Biochemist: The target is a MogA/MoaB family molybdenum cofactor biosynthesis protein from Corynebacterium.

Its sequence is: MMYESSSARQSGERFNTAVIVYDNRIKSGERTDKFASRISDYPLNAVSYTVIEEDEEKFRAALTAALNSQARVILTLGGTGLRAANRVPDVTKEFIDRELTGLETQILLVGLENTSRAGLSRAVIGTTDTGKLIVNCPSSSGGIKDTLGIVIPLLEPVFDQLDETD

The starting minibinder is: HKMSKEEIKEVALKQAVKEFEALGGELEEEAVYAIALEAARKVQDKYGVDKDEVFDAVVEVLEKALKEIEAQ

The predicted pose of the binder on its target:
Amino acid sequence: MMYESSSARQSGERFNTAVIVYDNRIKSGERTDKFASRISDYPLNAVSYTVIEEDEEKFRAALTAALNSQARVILTLGGTGLRAANRVPDVTKEFIDRELTGLETQILLVGLENTSRAGLSRAVIGTTDTGKLIVNCPSSSGGIKDTLGIVIPLLEPVFDQLDETD
Amino acid sequence: HKMSKEEIKEVALKQAVKEFEALGGELEEEAVYAIALEAARKVQDKYGVDKDEVFDAVVEVLEKALKEIEAQ
């Protein structure tokens, strides 16, 4: 019997996900948090969901806490554009051991089929030296779909490689 | 036949208990939306009901429970 599909292995602790939402208006209650609905169709196995203000130091603290948790995937939502407070990719790079520029490019190409504004995203995807995956995701519904639609099917091969020993 | 709002709430809360236990059985602020996300997806998959209704029902109950725990 051939090995079972990747969907059969996506449950459980291997893909446990910490979600961090970077949004002033959701944090303050001025905006309904629609990210939860947008991501609920994806088998993330969420273990935490944290909403923070658009503040670099608060994001660094939240990301550090997520990296010290049982999560192996850290999904960030928002803060990937060009406004001065959009510091999510810059802080993320402080923790990245290997950036997955091919995956970033794949997501960009899908997004550009729908809008040239996809090219303004500064989202970063990479792995840490502790074997975790950080995924920056734009706040738009299209950006979430493009990012998760590509990343989720690849989680098994990502962790297969991260778990290999030399 | 569509499930009533009460039936949806019942299955949502049963699933939320399972998700709460899967996280180790301690209710913290960061767990509320995580539990609600997983319950919403699984209840929609099993019963075909509106996942947003499940999510809202779980969040309402868990936020109330968290406030009661913090008041002790």
């Amino acid at each position: 019997m051939m090995y079972e599909s990747s969907s059969a292995r996506q449950s459980g602790e291997r893909f446990n996900t910490a979600v961090i939402v970077y949004d002033n208006r959701i944090k303050s209650g001025e905006r309904t948090d629609k990210f939860a609905s947008r991501i609920s169709d994806y088998p993330l196995n969420a273990v935490s969901y944290t909403v923070i203000e658009e503040d670099e130091e608060k994001f660094r603290a939240a990301l550090t806490a997520a990296l010290n948790s049982q999560a192996r995937v850290i999904l960030t939502l928002g803060g990937t554009g060009l406004r001065a407070a959009n510091r999510v990719p810059d802080v993320t790079k402080e923790f990245i051991d290997r950036e997955l520029t091919g995956l970033e490019t794949q997501i960009l190409l899908v997004g550009l089929e729908n809008t040239s504004r996809a090219g303004l995203s500064r989202a970063v995807i990479g792995t840490t030296d502790t074997g975790k995956l950080i995924v920056n995701c734009p706040s738009s519904s299209g950006g979430i779909k493009d990012t998760l639609g590509i990343v989720i099917p690849l989680l098994e091969p990502v962790f297969d490689q991260l778990d290999e020993t030399d | 036949h569509k499930m009533s709002k009460e039936e949806i709430k019942e299955v949502a809360l049963k699933q939320a208990v399972k998700e709460f236990e899967a996280l180790g059985g301690e209710l913290e602020e960061e767990a509320v939306y995580a539990i609600a996300l997983e319950a919403a997806r699984k209840v929609q998959d099993k019963y075909g009901v509106d996942k947003d209704e499940v999510f809202d029902a779980v969040v309402e109950v868990l936020e109330k429970a968290l406030k009661e725990i913090e008041a002790q």

Structural biologist: Every structure and binding outcome here is a computed prediction, and none has been measured.

Biochemist: So if I introduce L23Y into the binder, does predicted binding go down?

Structural biologist: Yes, it drops sharply. L23, in the binder's first helix, rests against the target's loop residue V47, and with tyrosine there is no reliable bound arrangement. Leucine suits a small hydrophobic neighbour like valine, whereas a long ring with a polar tip may not fit.

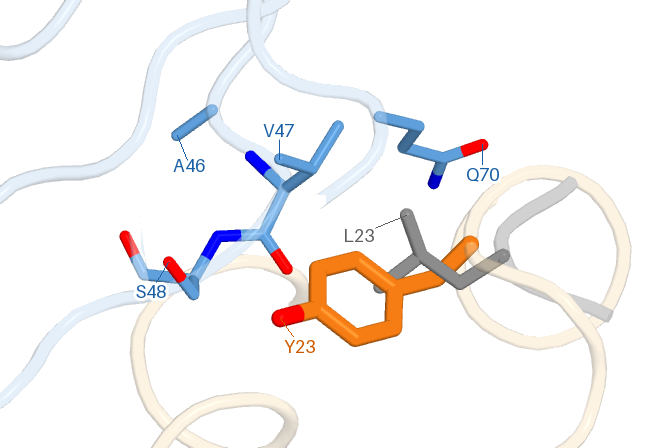
L23Y overlaid on the starting pose near target A46, V47, S48 and Q70, with the old side chain gray, the new one orange and target residues blue. Only one of the repeated predictions is pictured each time, with dashes for its possible hydrogen bonds; some don't hold up in repeat predictions, and the text doesn't count them.

Biochemist: Does Y33I favour binding or disfavour it?

Structural biologist: Strongly disfavours it, by prediction. Y33, in the binder's second helix, lies against target D33, A36 and Y49, and the mutant has no convincing placement. Isoleucine is shorter and branches near the backbone, so it probably cannot cover the same patch.

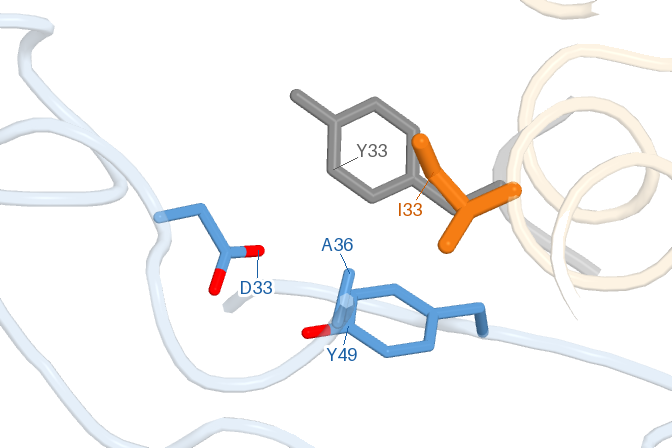
Y33I beside target D33, A36 and Y49.

Biochemist: Claim: the Y33L mutant and the running best bind the target about equally. True or false?

Structural biologist: False; the mutant is predicted to bind far worse. Tyrosine's packing against target D33, A36 and Y49 gives way to an uncertain complex. Leucine is comfortable in helices, so the problem is more likely its reach and shape.

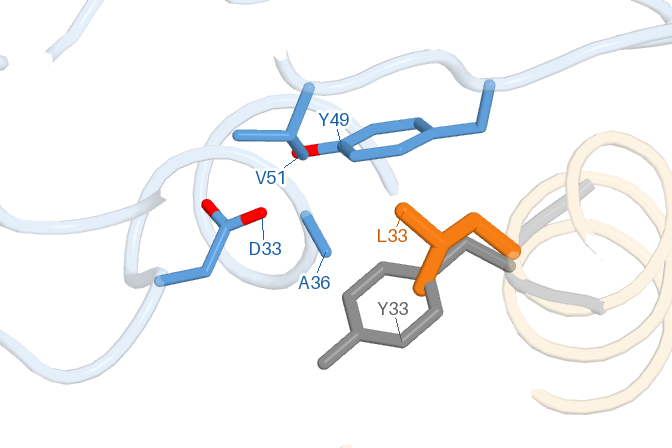
Y33L overlaid on the starting pose, with target D33, A36, Y49 and V51.

Biochemist: Would swapping the running best for the D52Q mutant improve our hit?

Structural biologist: No, a large predicted setback. D52, in the binder's third helix, hydrogen-bonds to target S37. Glutamine can form hydrogen bonds too, yet this mutant cannot be placed with confidence. Aspartate's shorter length, its negative charge or both may matter.

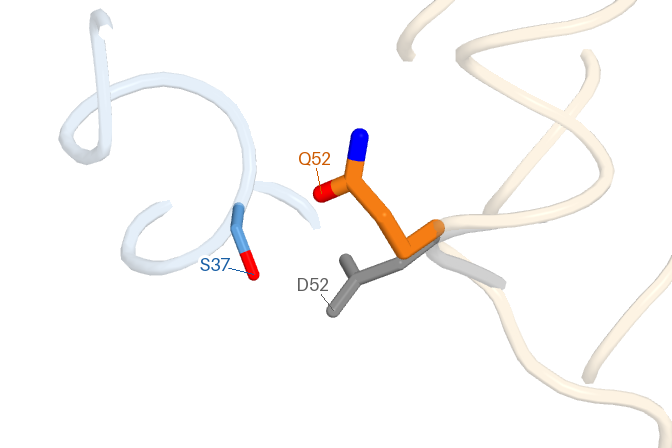
D52Q overlaid on the starting pose, with target S37.

Biochemist: If I introduce Y33F, does binding go down?

Structural biologist: Yes, predicted binding falls steeply. Phenylalanine retains the ring that meets target D33, A36 and Y49, but no dependable complex emerges. That implicates the missing hydroxyl, although the starting model shows no hydrogen bond from it to the target, so the contacts leave the loss unexplained.

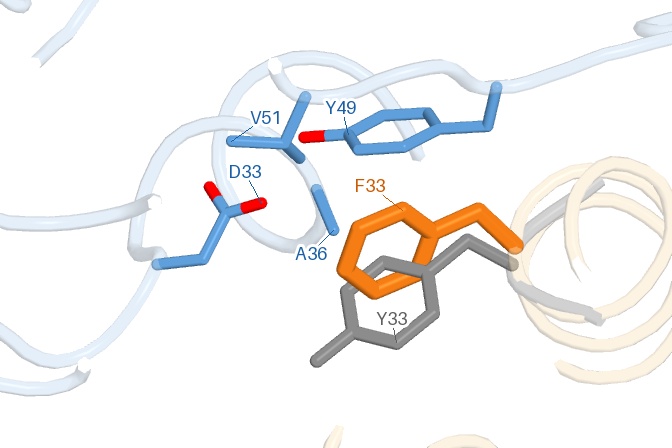
Y33F overlaid on the starting pose, with target D33, A36, Y49 and V51.

Biochemist: Does R41S favour binding or disfavour it?

Structural biologist: Disfavours it heavily in the model. R41 reaches from the binder's second helix to lie against target P43, and with serine the docking becomes uncertain. Arginine's long stem can pack against a proline ring, while serine is presumably too short.

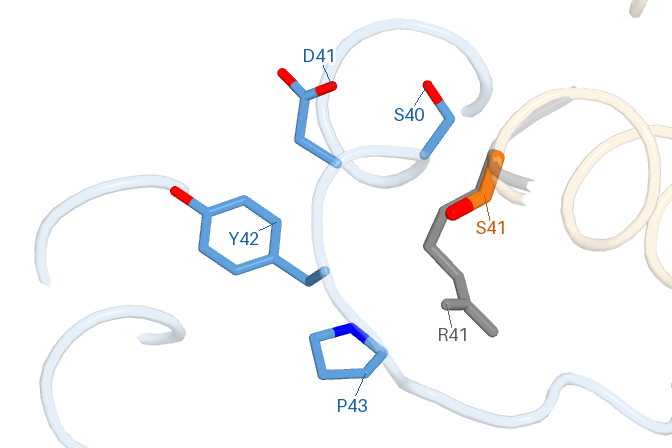
R41S overlaid on the starting pose, with target S40, D41, Y42 and P43.

Biochemist: Claim: D52L and the running best bind about equally. True or false?

Structural biologist: False; the mutant's computed binding is much worse. Leucine's side chain cannot replace aspartate's hydrogen bond to target S37, and the binder has no settled position. The two residues branch alike, which suggests that shape alone is insufficient.

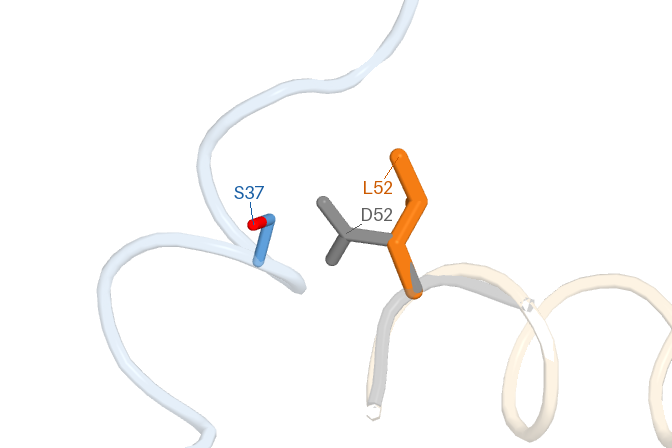
D52L overlaid on the starting pose, with target S37.

Biochemist: Would switching to D52F improve our hit?

Structural biologist: No, a major setback is expected, with no trustworthy bound structure. A bulky nonpolar ring offers the hydroxyl of target S37 no comparable partner. Like the glutamine and leucine mutants, this points to a preference for aspartate.

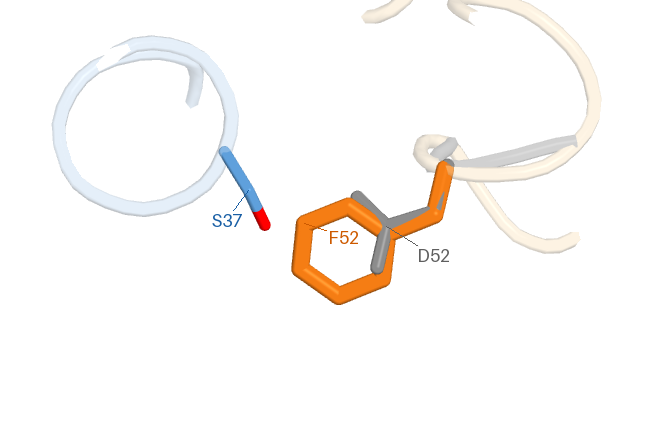
D52F overlaid on the starting pose, with target S37.

Biochemist: So if I introduce L23V and E30Y together, does binding go down?

Structural biologist: Yes, it drops a long way in the prediction. In the running best, binder L23 meets target V47, and binder E30 forms a backbone-to-backbone hydrogen bond with the target's strand residue Y49. The mutant yields no clear binding mode. Valine may be too short, or tyrosine may crowd the strand, but neither can be singled out. The starting design remains the running best.

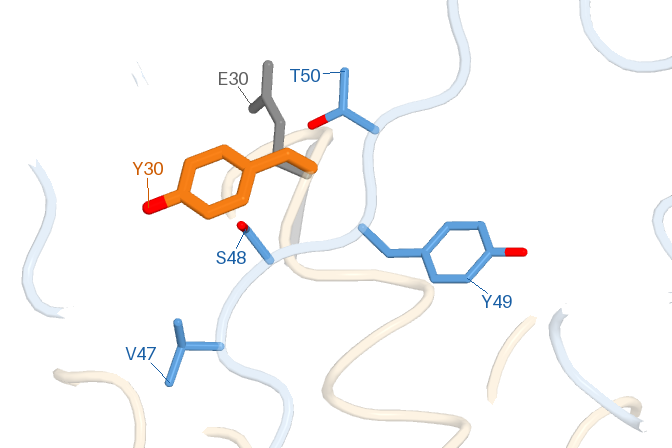
E30Y overlaid on the starting pose, with target V47, S48, Y49 and T50.

Biochemist: Does E38N favour binding or disfavour it?

Structural biologist: Favours it, by prediction, and this mutant becomes the running best. E38, in the binder's second helix, rests against target N45 and hydrogen-bonds to the backbone of N45 and A46. Asparagine keeps the A46 backbone bond, hydrogen-bonds to N45 and nestles against both. Nearby, binder L37 trades contact with target S40 for A46, and binder R41 gains a hydrogen bond to the backbone of target Y42. A shorter amide, able to both donate and accept hydrogen bonds, may seat the helix better against this loop.

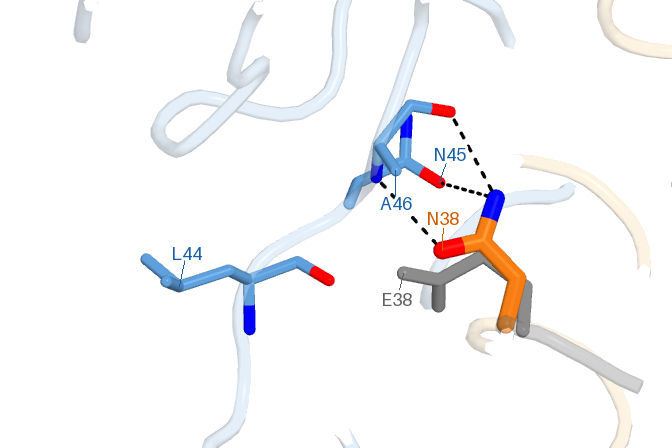
E38N beside target L44, N45 and A46.

Biochemist: Claim: the N38S mutant and the new running best bind about equally. True or false?

Structural biologist: False; the mutant is modelled to bind far worse. Where asparagine bonds to target N45 and A46, serine only grazes them. Binder R41 also loses its hydrogen bonds to the backbone of target Y42 and L44, while binder L37 and K51 gain packing against target S40. Serine seems too short to hold the loop, so N38 stays.

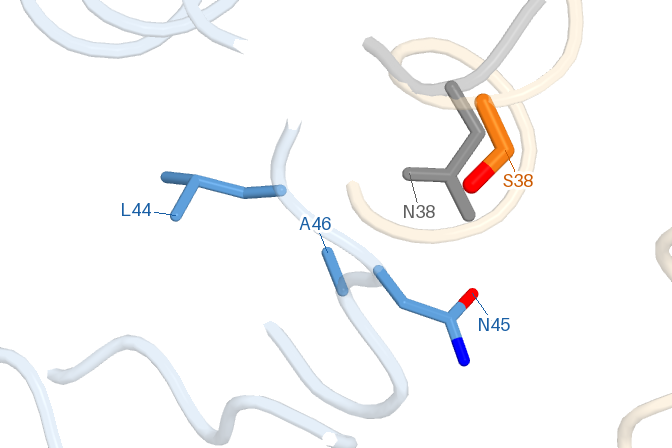
N38S beside target L44, N45 and A46.

Biochemist: Would swapping the running best for the A22R mutant improve our hit?

Structural biologist: Yes, a predicted improvement, so R22 is carried forward with N38. In the binder's first helix, alanine just brushes target S11, whereas arginine makes glancing contact with target N45. A long polar side chain may help by reaching that loop, but such faint contacts do not really explain the gain.

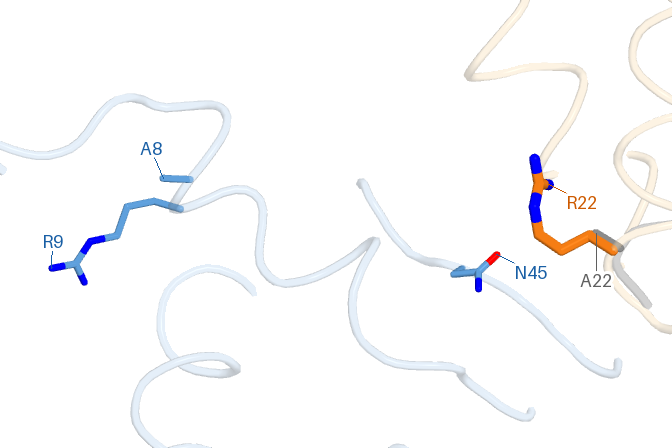
A22R with target A8, R9 and N45.

Biochemist: If I now introduce Y33M, does binding go down?

Structural biologist: Yes, predicted binding drops, and Y33 stays. Methionine keeps contact with target Y49 but gives up D33 and A36, so its flexible chain seems to replace only part of tyrosine's surface. The loss is milder than with isoleucine, leucine or phenylalanine, though those mutants lack N38 and R22, which prevents a direct comparison.

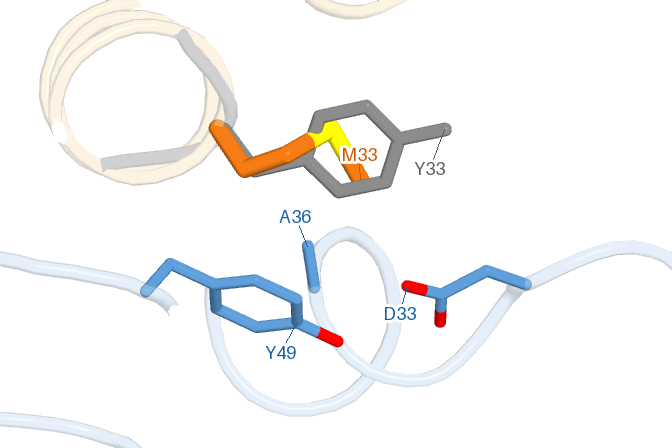
Y33M beside target D33, A36 and Y49.

Biochemist: Does pairing A34F with D52S favour binding or disfavour it?

Structural biologist: Greatly disfavours it in the prediction, leaving no credible complex. A34, in the binder's second helix, tucks against target A46, V47 and S48, where phenylalanine probably lacks room. Serine at binder position 52 may also fail to preserve aspartate's bond to target S37. Either or both could be responsible, and neither is kept.

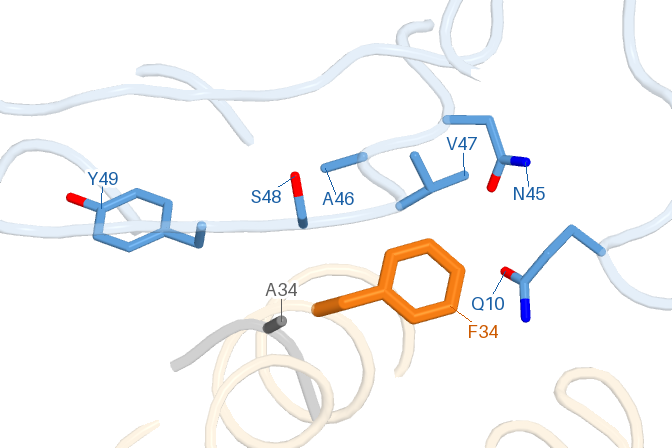
A34F with target Q10 and N45 through Y49.

Biochemist: Claim: L37F and the running best bind about equally. True or false?

Structural biologist: False; the mutant is expected to bind much worse. L37, in the binder's second helix, sits among target A36, I39, A46 and Y49, and with phenylalanine the binder's placement is unresolved. Both side chains are hydrophobic, so the likely trouble is fitting a larger, rigid ring into that pocket. L37 stays.

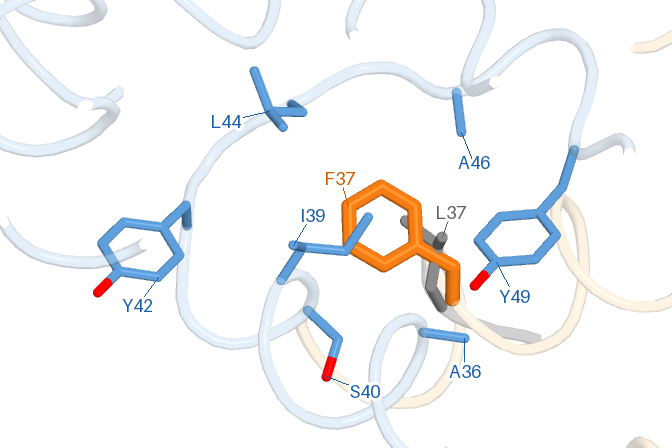
L37F with target residues including A36, I39, A46 and Y49.

Biochemist: Would a mutant carrying both E30S and Q44R improve our hit?

Structural biologist: Yes, a computed improvement, and both mutations are kept. Both lie in the binder's second helix. S30 retains glutamate's hydrogen bond to target Y49, which uses only backbone atoms. Q44 has no persistent target contact, whereas R44 forms a salt bridge with target D41. That charge pair is a plausible reason for the gain, but removing glutamate's charge could also help, and no mutant separates the two.

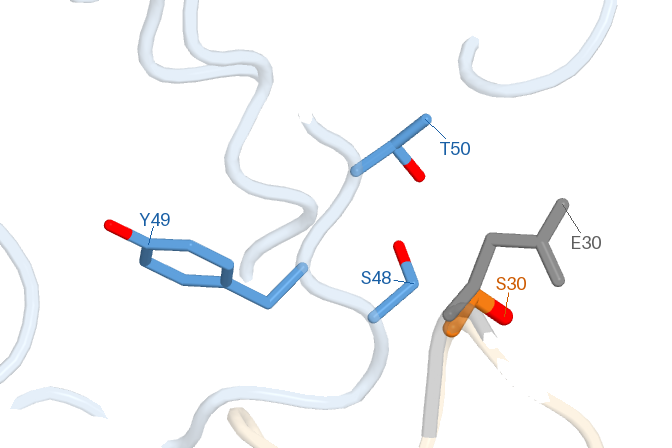
E30S beside target S48, Y49 and T50.

Biochemist: Which design ranks best overall?

Structural biologist: The one carrying A22R, E30S, E38N and Q44R. It is predicted to bind far better than the start, with a confidently modelled interface.

Its sequence is: HKMSKEEIKEVALKQAVKEFERLGGELEESAVYAIALNAARKVRDKYGVDKDEVFDAVVEVLEKALKEIEAQ

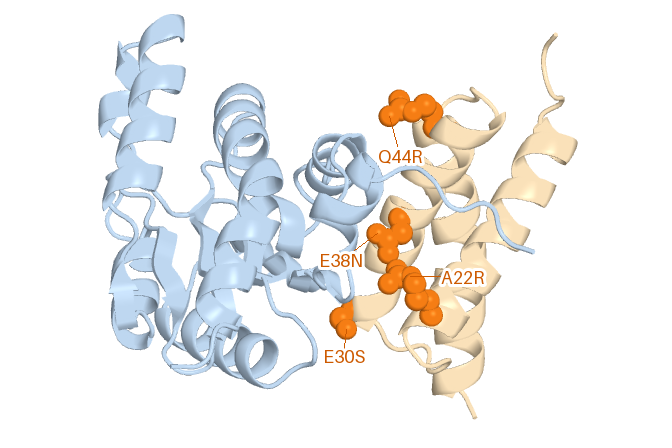
The whole final complex, with the target pale blue, the binder pale orange and the side chains from A22R, E30S, E38N and Q44R as orange spheres.

Biochemist: What does this target want from a binder?

Structural biologist: The predictions favour a closely fitted core on the binder's second helix: tyrosine at 33 across target D33, A36 and Y49, leucine at 37 in the hydrophobic pocket, and probably a small residue at 34. On either side, binder L23 covers target V47 and binder F55 meets target A36, though no mutant tests F55.

Around that core, they favour polar side chains of suitable length. Asparagine at binder position 38 bonds to the backbone of target A46, and aspartate at 52 bonds to target S37. In the best design, binder R41 lies against target P43, bonds to the backbone of Y42 and L44, and forms a salt bridge with E13, while binder R22 hydrogen-bonds to target N45. Binder R44 and K51 both offer positive charge to target D41, and the backbone at binder position 30 pairs with target Y49, though these contributions are not isolated.

The predictions argue against aromatic bulk at binder positions 23, 37 and 52, against shrinking 38 or 41 to serine, and against assuming that a similar residue will do, since even Y33F and D52Q carry large predicted losses.